# Designing a minibinder against a Tc1-like transposase DDE domain

The surface this binder covers is an exposed beta strand, flanked by helices bearing small and hydrophobic side chains and bordered by arginines. It belongs to a Tc1-like transposase DDE domain-containing protein from Cystobacterineae, and the sequence may represent just one domain.

Target sequence: MLLVMDSTVLRWFPPLRAVWAPVGEQALVKITGENAKRTLWGAINPRTGRRVVMATRRGRQEDFMAFLRALRAAYPGRPLLLVLDRASCHTAQKSQRLAARLGIHLVLLPKQRSELNCMDHLWRPLKQHVSANRQYPTVEQHVDAAIQWVLGLSPQDALRKAGCLAEGFWLRDLLEKFWRLT

Starting binder, 64 residues: NDDDDLDEVVLVLPDEDGNPILRAEFTVSKDGDSDVLGAWVNPDASPEDRAAVERVIEVHARRR

Predicted structure:
Amino acid sequence: MLLVMDSTVLRWFPPLRAVWAPVGEQALVKITGENAKRTLWGAINPRTGRRVVMATRRGRQEDFMAFLRALRAAYPGRPLLLVLDRASCHTAQKSQRLAARLGIHLVLLPKQRSELNCMDHLWRPLKQHVSANRQYPTVEQHVDAAIQWVLGLSPQDALRKAGCLAEGFWLRDLLEKFWRLT
Amino acid sequence: NDDDDLDEVVLVLPDEDGNPILRAEFTVSKDGDSDVLGAWVNPDASPEDRAAVERVIEVHARRR
């Protein structure tokens, strides 16, 4: 089975309000809370459009390894090919050994070729629909909205937004060879 | 040590149509140990999807 994975950062900022300022100036202070962020991990099957989503508070190697375990447990009994970038947590020997133990073949993209990552193509429309011009009471609500958006796309809409339906999609030959393994 | 080293994780698995079948919350330590805090499982999940949900929960509930 072929999967393409990527991650992105979702940020949250507390709302601001005006406070009294006696010398003709207006000051703004945060109403509650501190800036927060979450890492959103996603994997898409570029044949079917099926997606798995995970959110973490950090972007650590151990979080990536937990994602690998989740993918293997969700999709047992067949080889997994996982296409991903060359982030240090992906290339680290500990991660490579875990992938080998799980029967996950890591296919590392060339450096600075993010356009080849079809999962990455979902982040711009996600941020436009979920994050832009919206405020959430908590970072958790922002993340939940992002998860709902990613999973709420139809398979065809997900594939279209990811660029997997394009004639020149670079993984097309690989999909033809491995479709029987999905 | 444990509280500062723990990451909180939300994992959502869908069925073939994109409907959620699992929403799991678990921790992951810097050493890769994990423990499940809670999980919602779709009561209408197919037998195949329920088996996948159970495997994912098990692998994170026992990761040490």

All structures and outcomes here are computed predictions, with no experimental confirmation.

In the starting model, the binder's first strand pairs with the target's strand, with backbone hydrogen bonds from binder Val10 and Val12 to target Ala55 and Val53. The binder's acidic N-terminus lies along the target loop carrying Arg57, Arg58 and Arg60, while its helix rests against target Arg69, Ala70, Ala73 and Ala74. Each candidate applies its swaps to the running best binder and is compared with it.

## 1. D7Y/P14F

D7Y/P14F underperforms the starting design in silico by a wide margin. Binder Asp7 normally hydrogen bonds to the backbone of target Arg57 and Arg58, while Pro14, at the strand's other end, sits against target Arg51 and Leu151. With aromatic rings at both positions, the binder cannot be placed reliably. Bulk may be the problem at either end.

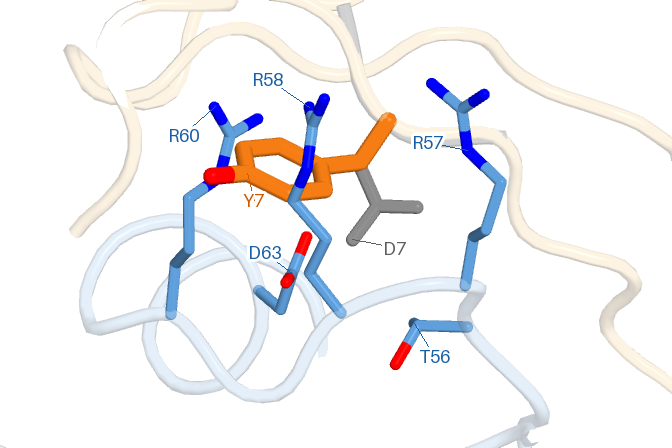
D7Y laid onto the earlier pose, with the old side chain gray, the new one orange, and target residues including Arg57, Arg58 and Asp63 blue. Throughout, dashed lines are the polar contacts of just the one model drawn; some don't hold up in repeat predictions, and the text doesn't count them.

## 2. L6D/D7S/V9S

This candidate, L6D/D7S/V9S, strongly underperforms in silico. It replaces binder Asp7 along with Val9, which lies against target Met54 and Thr56, and Leu6, whose backbone bonds to the target's arginine loop. No dependable binding mode emerges. Serine plausibly offers too little reach at position 7 or too little nonpolar surface at position 9.

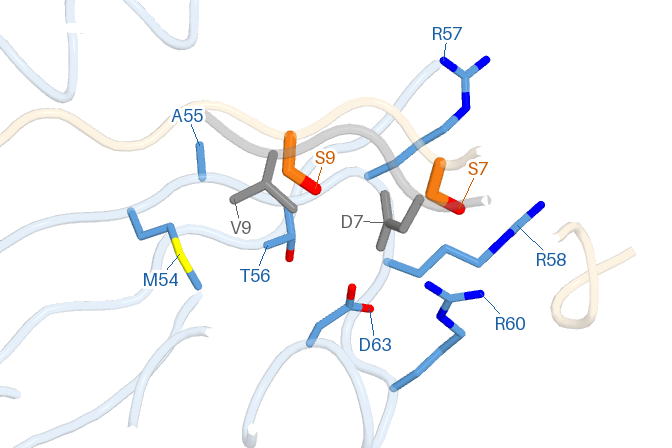
D7S and V9S beside target Met54, Thr56, Arg57 and Arg58.

## 3. G18Q/S29D

With G18Q/S29D, the binder outperforms the starting design in silico and becomes the running best. Binder Gly18, in a loop, only grazes target Leu151, whereas Gln18 lies against target Arg50 and Arg51 and hydrogen bonds to the Arg51 backbone. Binder position 29 stays marginal to target Arg60 and Glu62. Glutamine looks the likelier contributor, though it is not tested alone.

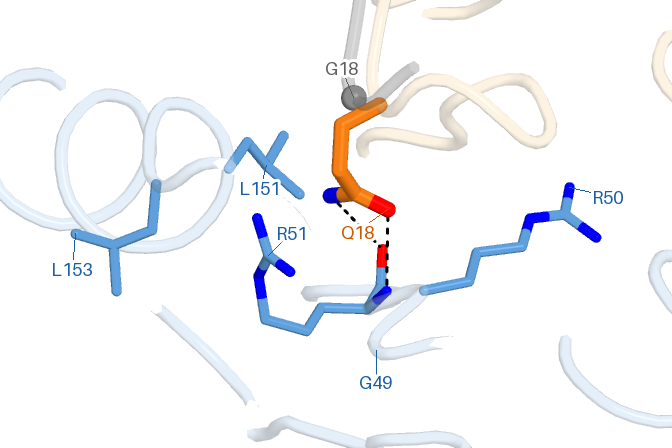
G18Q with target Arg50, Arg51 and Leu151.

## 4. D7E/E8I/P14S

D7E/E8I/P14S underperforms the running best heavily in silico. Glutamate lengthens the binder side chain that bonds to the backbone of target Arg57 and Arg58, and serine removes the proline ring from target Arg51 and Val52. Binder Glu8 has little contact to lose. The new complex is too uncertain to interpret, but disturbed strand ends are a reasonable guess.

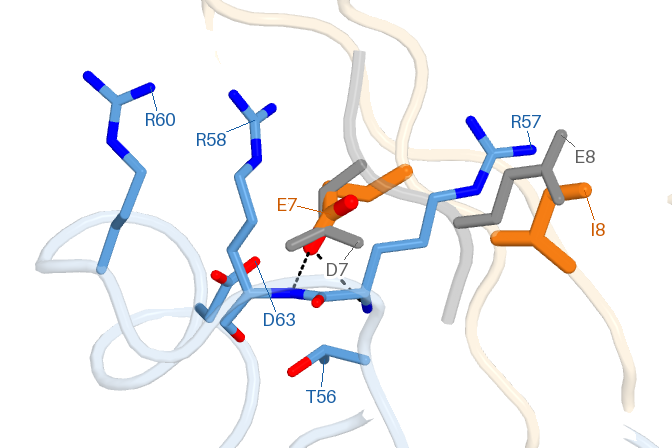
D7E and E8I near target Thr56, Arg57, Arg58 and Asp63.

## 5. Q18L/D29T

The pair Q18L/D29T greatly underperforms in silico, leaving no trustworthy placement of the binder. Leucine cannot reproduce the side-chain hydrogen bond from binder Gln18 to the backbone of target Arg51, which may matter. Thr29 also removes a negative charge near target Arg60, so the blame cannot be assigned.

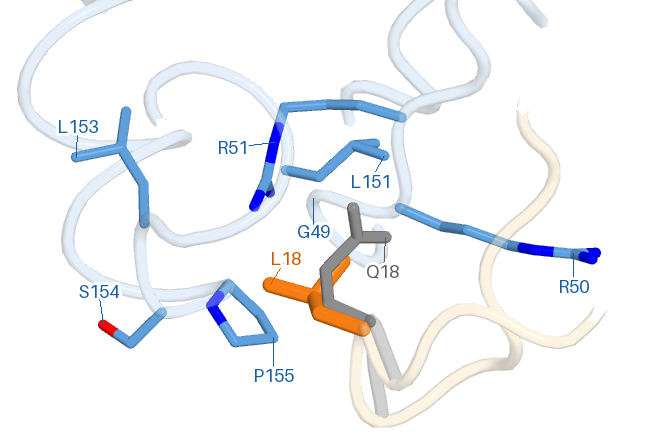
Q18L superimposed on the earlier pose, with target Arg50, Arg51, Leu151 and Pro155.

## 6. A52L/R55M

A52L/R55M, both in the binder's helix, underperforms by a large margin in silico. Leu52 reaches target Ala74 and Pro76, where alanine only skims Ala73. Met55 still touches target Pro76 but lacks arginine's hydrogen bond to the Ala73 backbone. The added hydrophobic contact apparently fails to repay that loss, or the leucine is itself a poor fit.

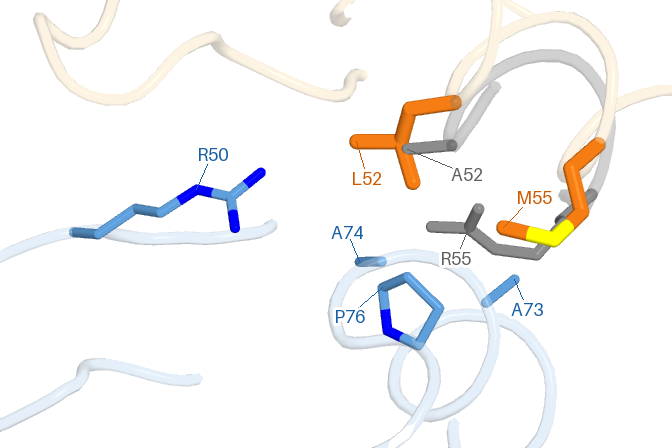
R55M and A52L facing target Ala73, Ala74 and Pro76.

## 7. D17N/H60F

D17N/H60F outperforms the running best in silico, and both swaps are carried forward. Binder His60 touches target Ala66, while Phe60 covers both Ala66 and Ala70. Alanines leave a flat, nonpolar patch on a helix, which should suit a phenyl ring. Binder Val56 also gains contact with target Ala74, and the backbone of binder Gly32 bonds to target Arg69. Position 17 has no persistent target contact either way, so Phe60 is the more plausible cause, although unproven.

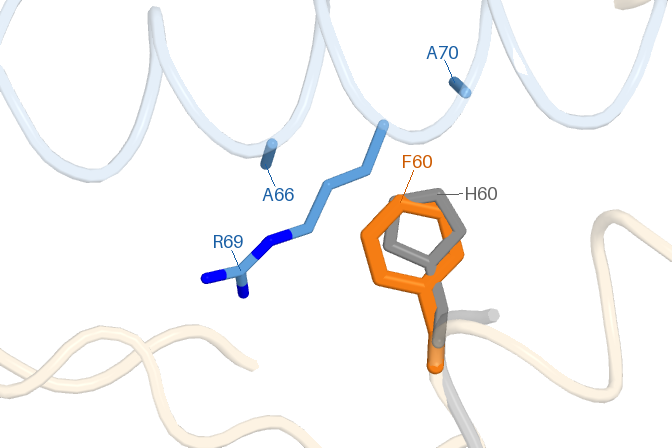
H60F alongside target Ala66, Arg69 and Ala70.

## 8. R55Y/V59W

In silico, R55Y/V59W underperforms severely. Binder Trp59 keeps valine's contact with target Arg69 and extends to Leu102. Tyr55 still meets target Ala73, but the hydrogen bond there and the Pro76 contact are gone. Binder Val56 also leaves target Ala74, and Pro14 leaves target Val52, suggesting that the large rings shift the fit.

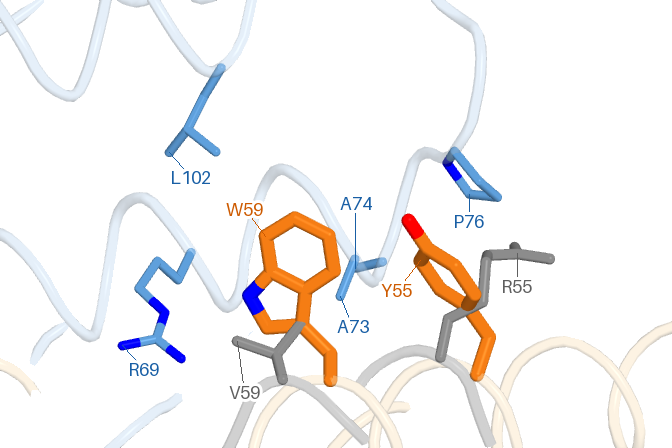
R55Y and V59W with target Arg69, Ala73, Pro76 and Leu102.

## 9. E8P/Q18F

E8P/Q18F substantially underperforms in silico. Binder Phe18 meets target Pro155, giving up glutamine's contacts with Arg50 and Arg51. Pro8 still touches target Arg57, but neighbouring binder Asp7 trades its hydrogen bonds to the target backbone for salt bridges with Arg58 and Arg60. Proline lacks a backbone NH and may distort the strand, so either swap could be responsible.

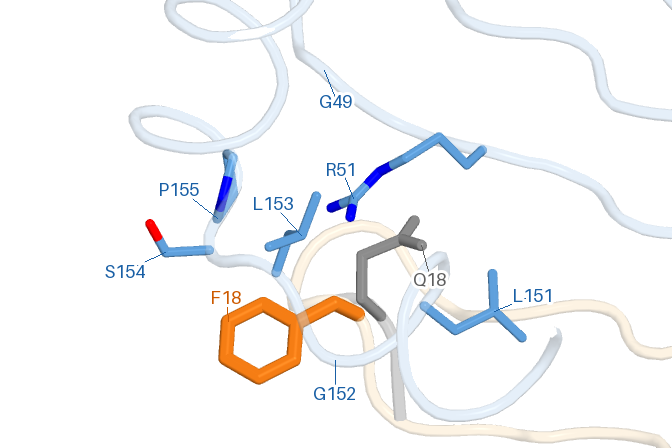
Q18F among target Arg51, Leu151 and Pro155.

## 10. D7N/V12I/F60Y

The swaps D7N/V12I/F60Y underperform by a long way in silico. Binder Asn7 keeps the bond to the backbone of target Arg57, loses the one to Arg58, and hydrogen bonds to Asp63. Ile12 retains valine's contacts, and Tyr60 adds a bond to the backbone of target Ala66. Elsewhere, binder Asp5 and Gly32 lose their bonds to target Arg60 and Arg69. A looser hold on the arginine loop may outweigh relief of the repulsion between binder Asp7 and target Asp63.

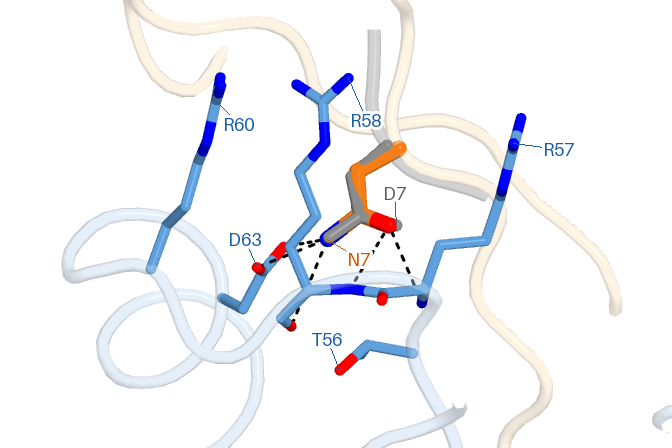
D7N next to target Arg57, Arg58, Arg60 and Asp63.

## 11. P14D/F60K

P14D/F60K sharply underperforms in silico, and the binder's position becomes uncertain. Both swaps put charge where nonpolar rings meet the target: Pro14 against target Arg51 and Val52, and Phe60 against target Ala66 and Ala70. The cost of stripping water from those charges is a likely explanation.

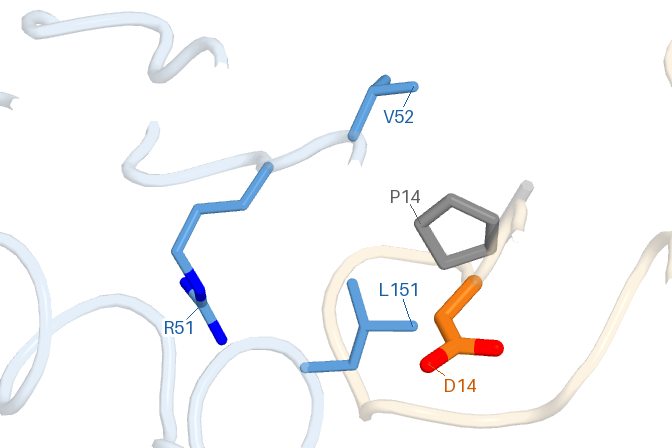
P14D overlaid on the earlier pose, with target Arg51, Val52 and Leu151.

## 12. Q18N/A24L/A61R

Q18N/A24L/A61R outperforms in silico and takes over as the running best. Binder Asn18 stays against target Arg50 and Arg51, now bonding to the Arg51 side chain instead of its backbone. The backbone of binder Val59 gains a bond to target Arg69. Neither position 24 nor 61 touches the target consistently, before or after. They might act through the binder's own fold, but the contacts do not reveal which swap helps.

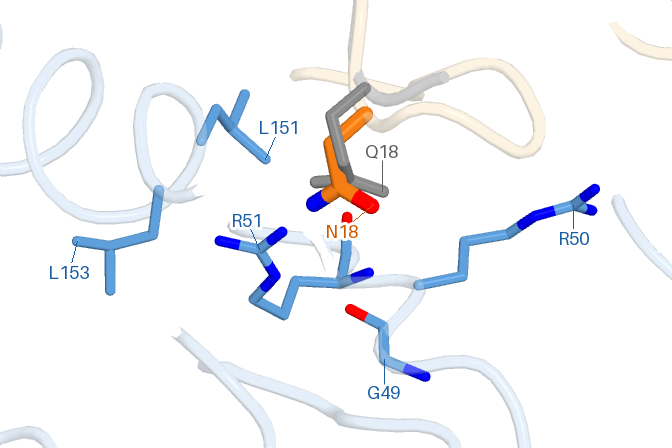
Q18N beside target Arg50, Arg51 and Leu151.

## 13. E8P/P20K/K30D

The candidate E8P/P20K/K30D underperforms drastically in silico, with no reliable docking arrangement. In the running best, binder Glu8 rests on target Arg57, Pro20 brushes target Leu151, and Lys30 just reaches target Arg60 and Glu62. These modest contacts explain little. Proline within the strand is a suspect, as in candidate 9.

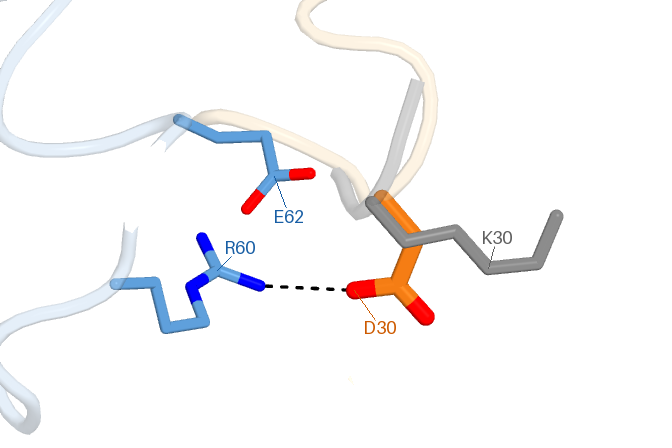
K30D near target Arg60 and Glu62.

## 14. L6D/N18Q

L6D/N18Q performs about level with the running best in silico and is not kept. Binder position 6 loses its backbone bond to target Arg58, as does Asp4, but Asp5 picks one up. Gln18 again bonds to the backbone of target Arg51. Either amide seems acceptable here, which cautions against crediting asparagine alone for candidate 12.

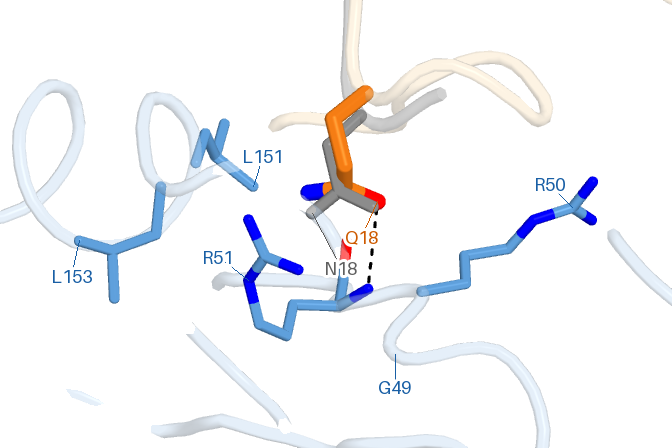
N18Q with target Arg50, Arg51 and Leu151.

## 15. V9A/K30N/F60Y

V9A/K30N/F60Y roughly ties in silico, leaving the running best unchanged. Binder Ala9 gives up valine's packing against target Met54 and Thr56, and Val59 loses its bond to target Arg69. Meanwhile Asn30 bonds to target Arg60, Tyr60 bonds to the backbone of target Ala66 and Ala70, and Asp7 gains salt bridges with target Arg57 and Arg60. Gains and losses may cancel, and Tyr60 looks less likely to explain candidate 10 by itself.

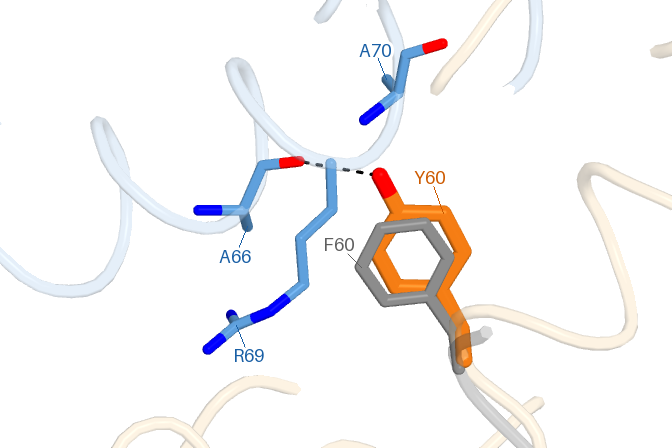
F60Y against target Ala66, Arg69 and Ala70.

## 16. G32L/R55Q/V59I

With G32L/R55Q/V59I, the design underperforms greatly in silico. Binder Leu32 fills space against target Glu62, Met65 and Arg69, where glycine makes little contact, and position 59 moves from target Arg69 to Ala73. Gln55 loses arginine's hold on target Ala73 and Pro76. Losing Arg55 is the thread shared with candidates 6 and 8, though other swaps accompany it each time.

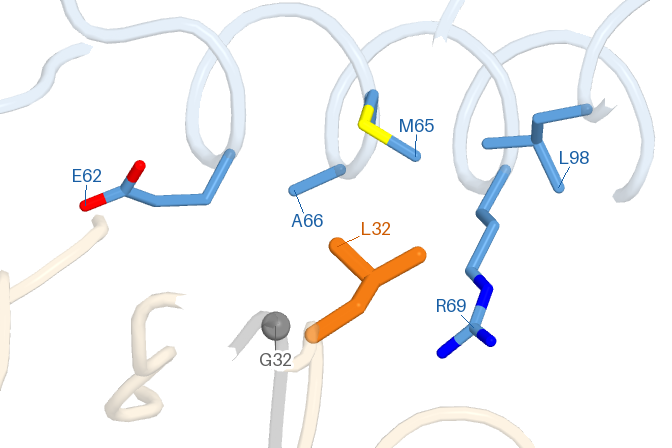
G32L among target Glu62, Met65 and Arg69.

## 17. V12L/E16K

V12L/E16K underperforms by a wide gap in silico. Binder Leu12 keeps the backbone pairing with target Val53 and the contacts with Ile147 and Leu151, but no longer nestles against Val53. Lys16 loses glutamate's faint contact with target Arg50 and Pro155. Binder Asn18 also shifts from target Arg50 and Arg51 toward Leu151, Leu153 and Pro155, so either swap may be displacing that loop.

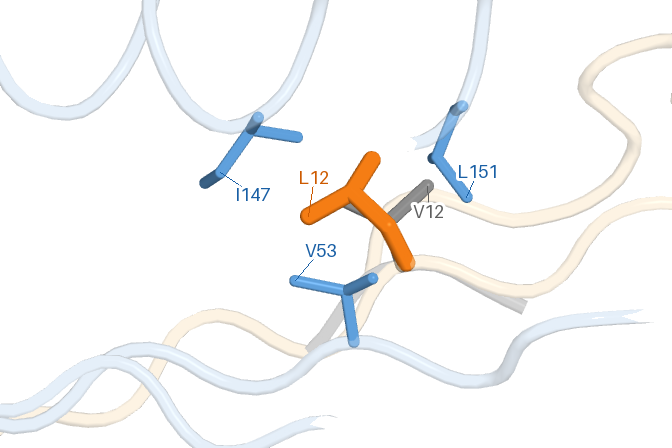
V12L with target Val53, Ile147 and Leu151.

## The resulting design

The overall best is candidate 12, which far outperforms the start in silico and differs from it by D17N/G18N/A24L/S29D/H60F/A61R. Its interface is predicted with confidence.

Final sequence: NDDDDLDEVVLVLPDENNNPILRLEFTVDKDGDSDVLGAWVNPDASPEDRAAVERVIEVFRRRR

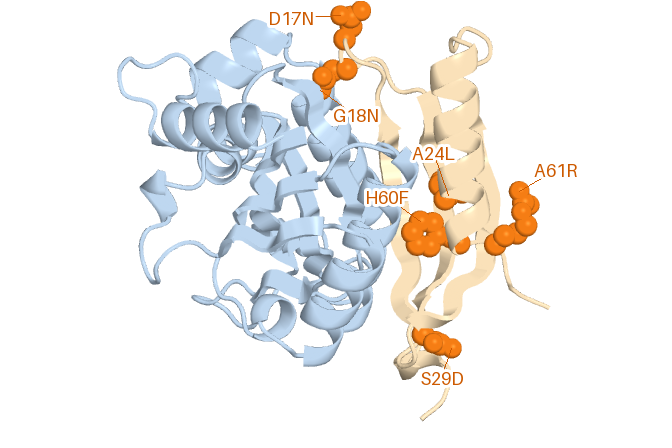
The whole final complex, with the target pale blue, the binder pale orange, and side chains that differ from the start as orange spheres.

## What this target wants from a binder

The predictions favor a binder strand paired with target Val53 and Ala55, with hydrophobic side chains from Val9 through Leu13, bracketed by Asp7 at the arginine loop and Pro14 against target Arg51 and Val52. They also favor an amide, Asn or Gln, at binder position 18 beside target Arg50 and Arg51. On the binder's helix, the preferred pattern is Arg55 bonding to the backbone of target Ala73, compact valines at 56 and 59, and Phe, or possibly Tyr, at 60 over target Ala66 and Ala70. Binder Arg23 pairs with target Asp144, but like Val10, Leu11, Leu13 and Val56 it is never varied.

Because every candidate combines swaps, these preferences are inferences. On that basis, the predictions argue against replacing binder Asp7, Pro14 or Arg55, enlarging Val12, or placing proline at 8, a hydrophobic residue at 18 or lysine at 60. They favor keeping the existing hydrogen bonds to the target's backbone over trading them for extra bulk.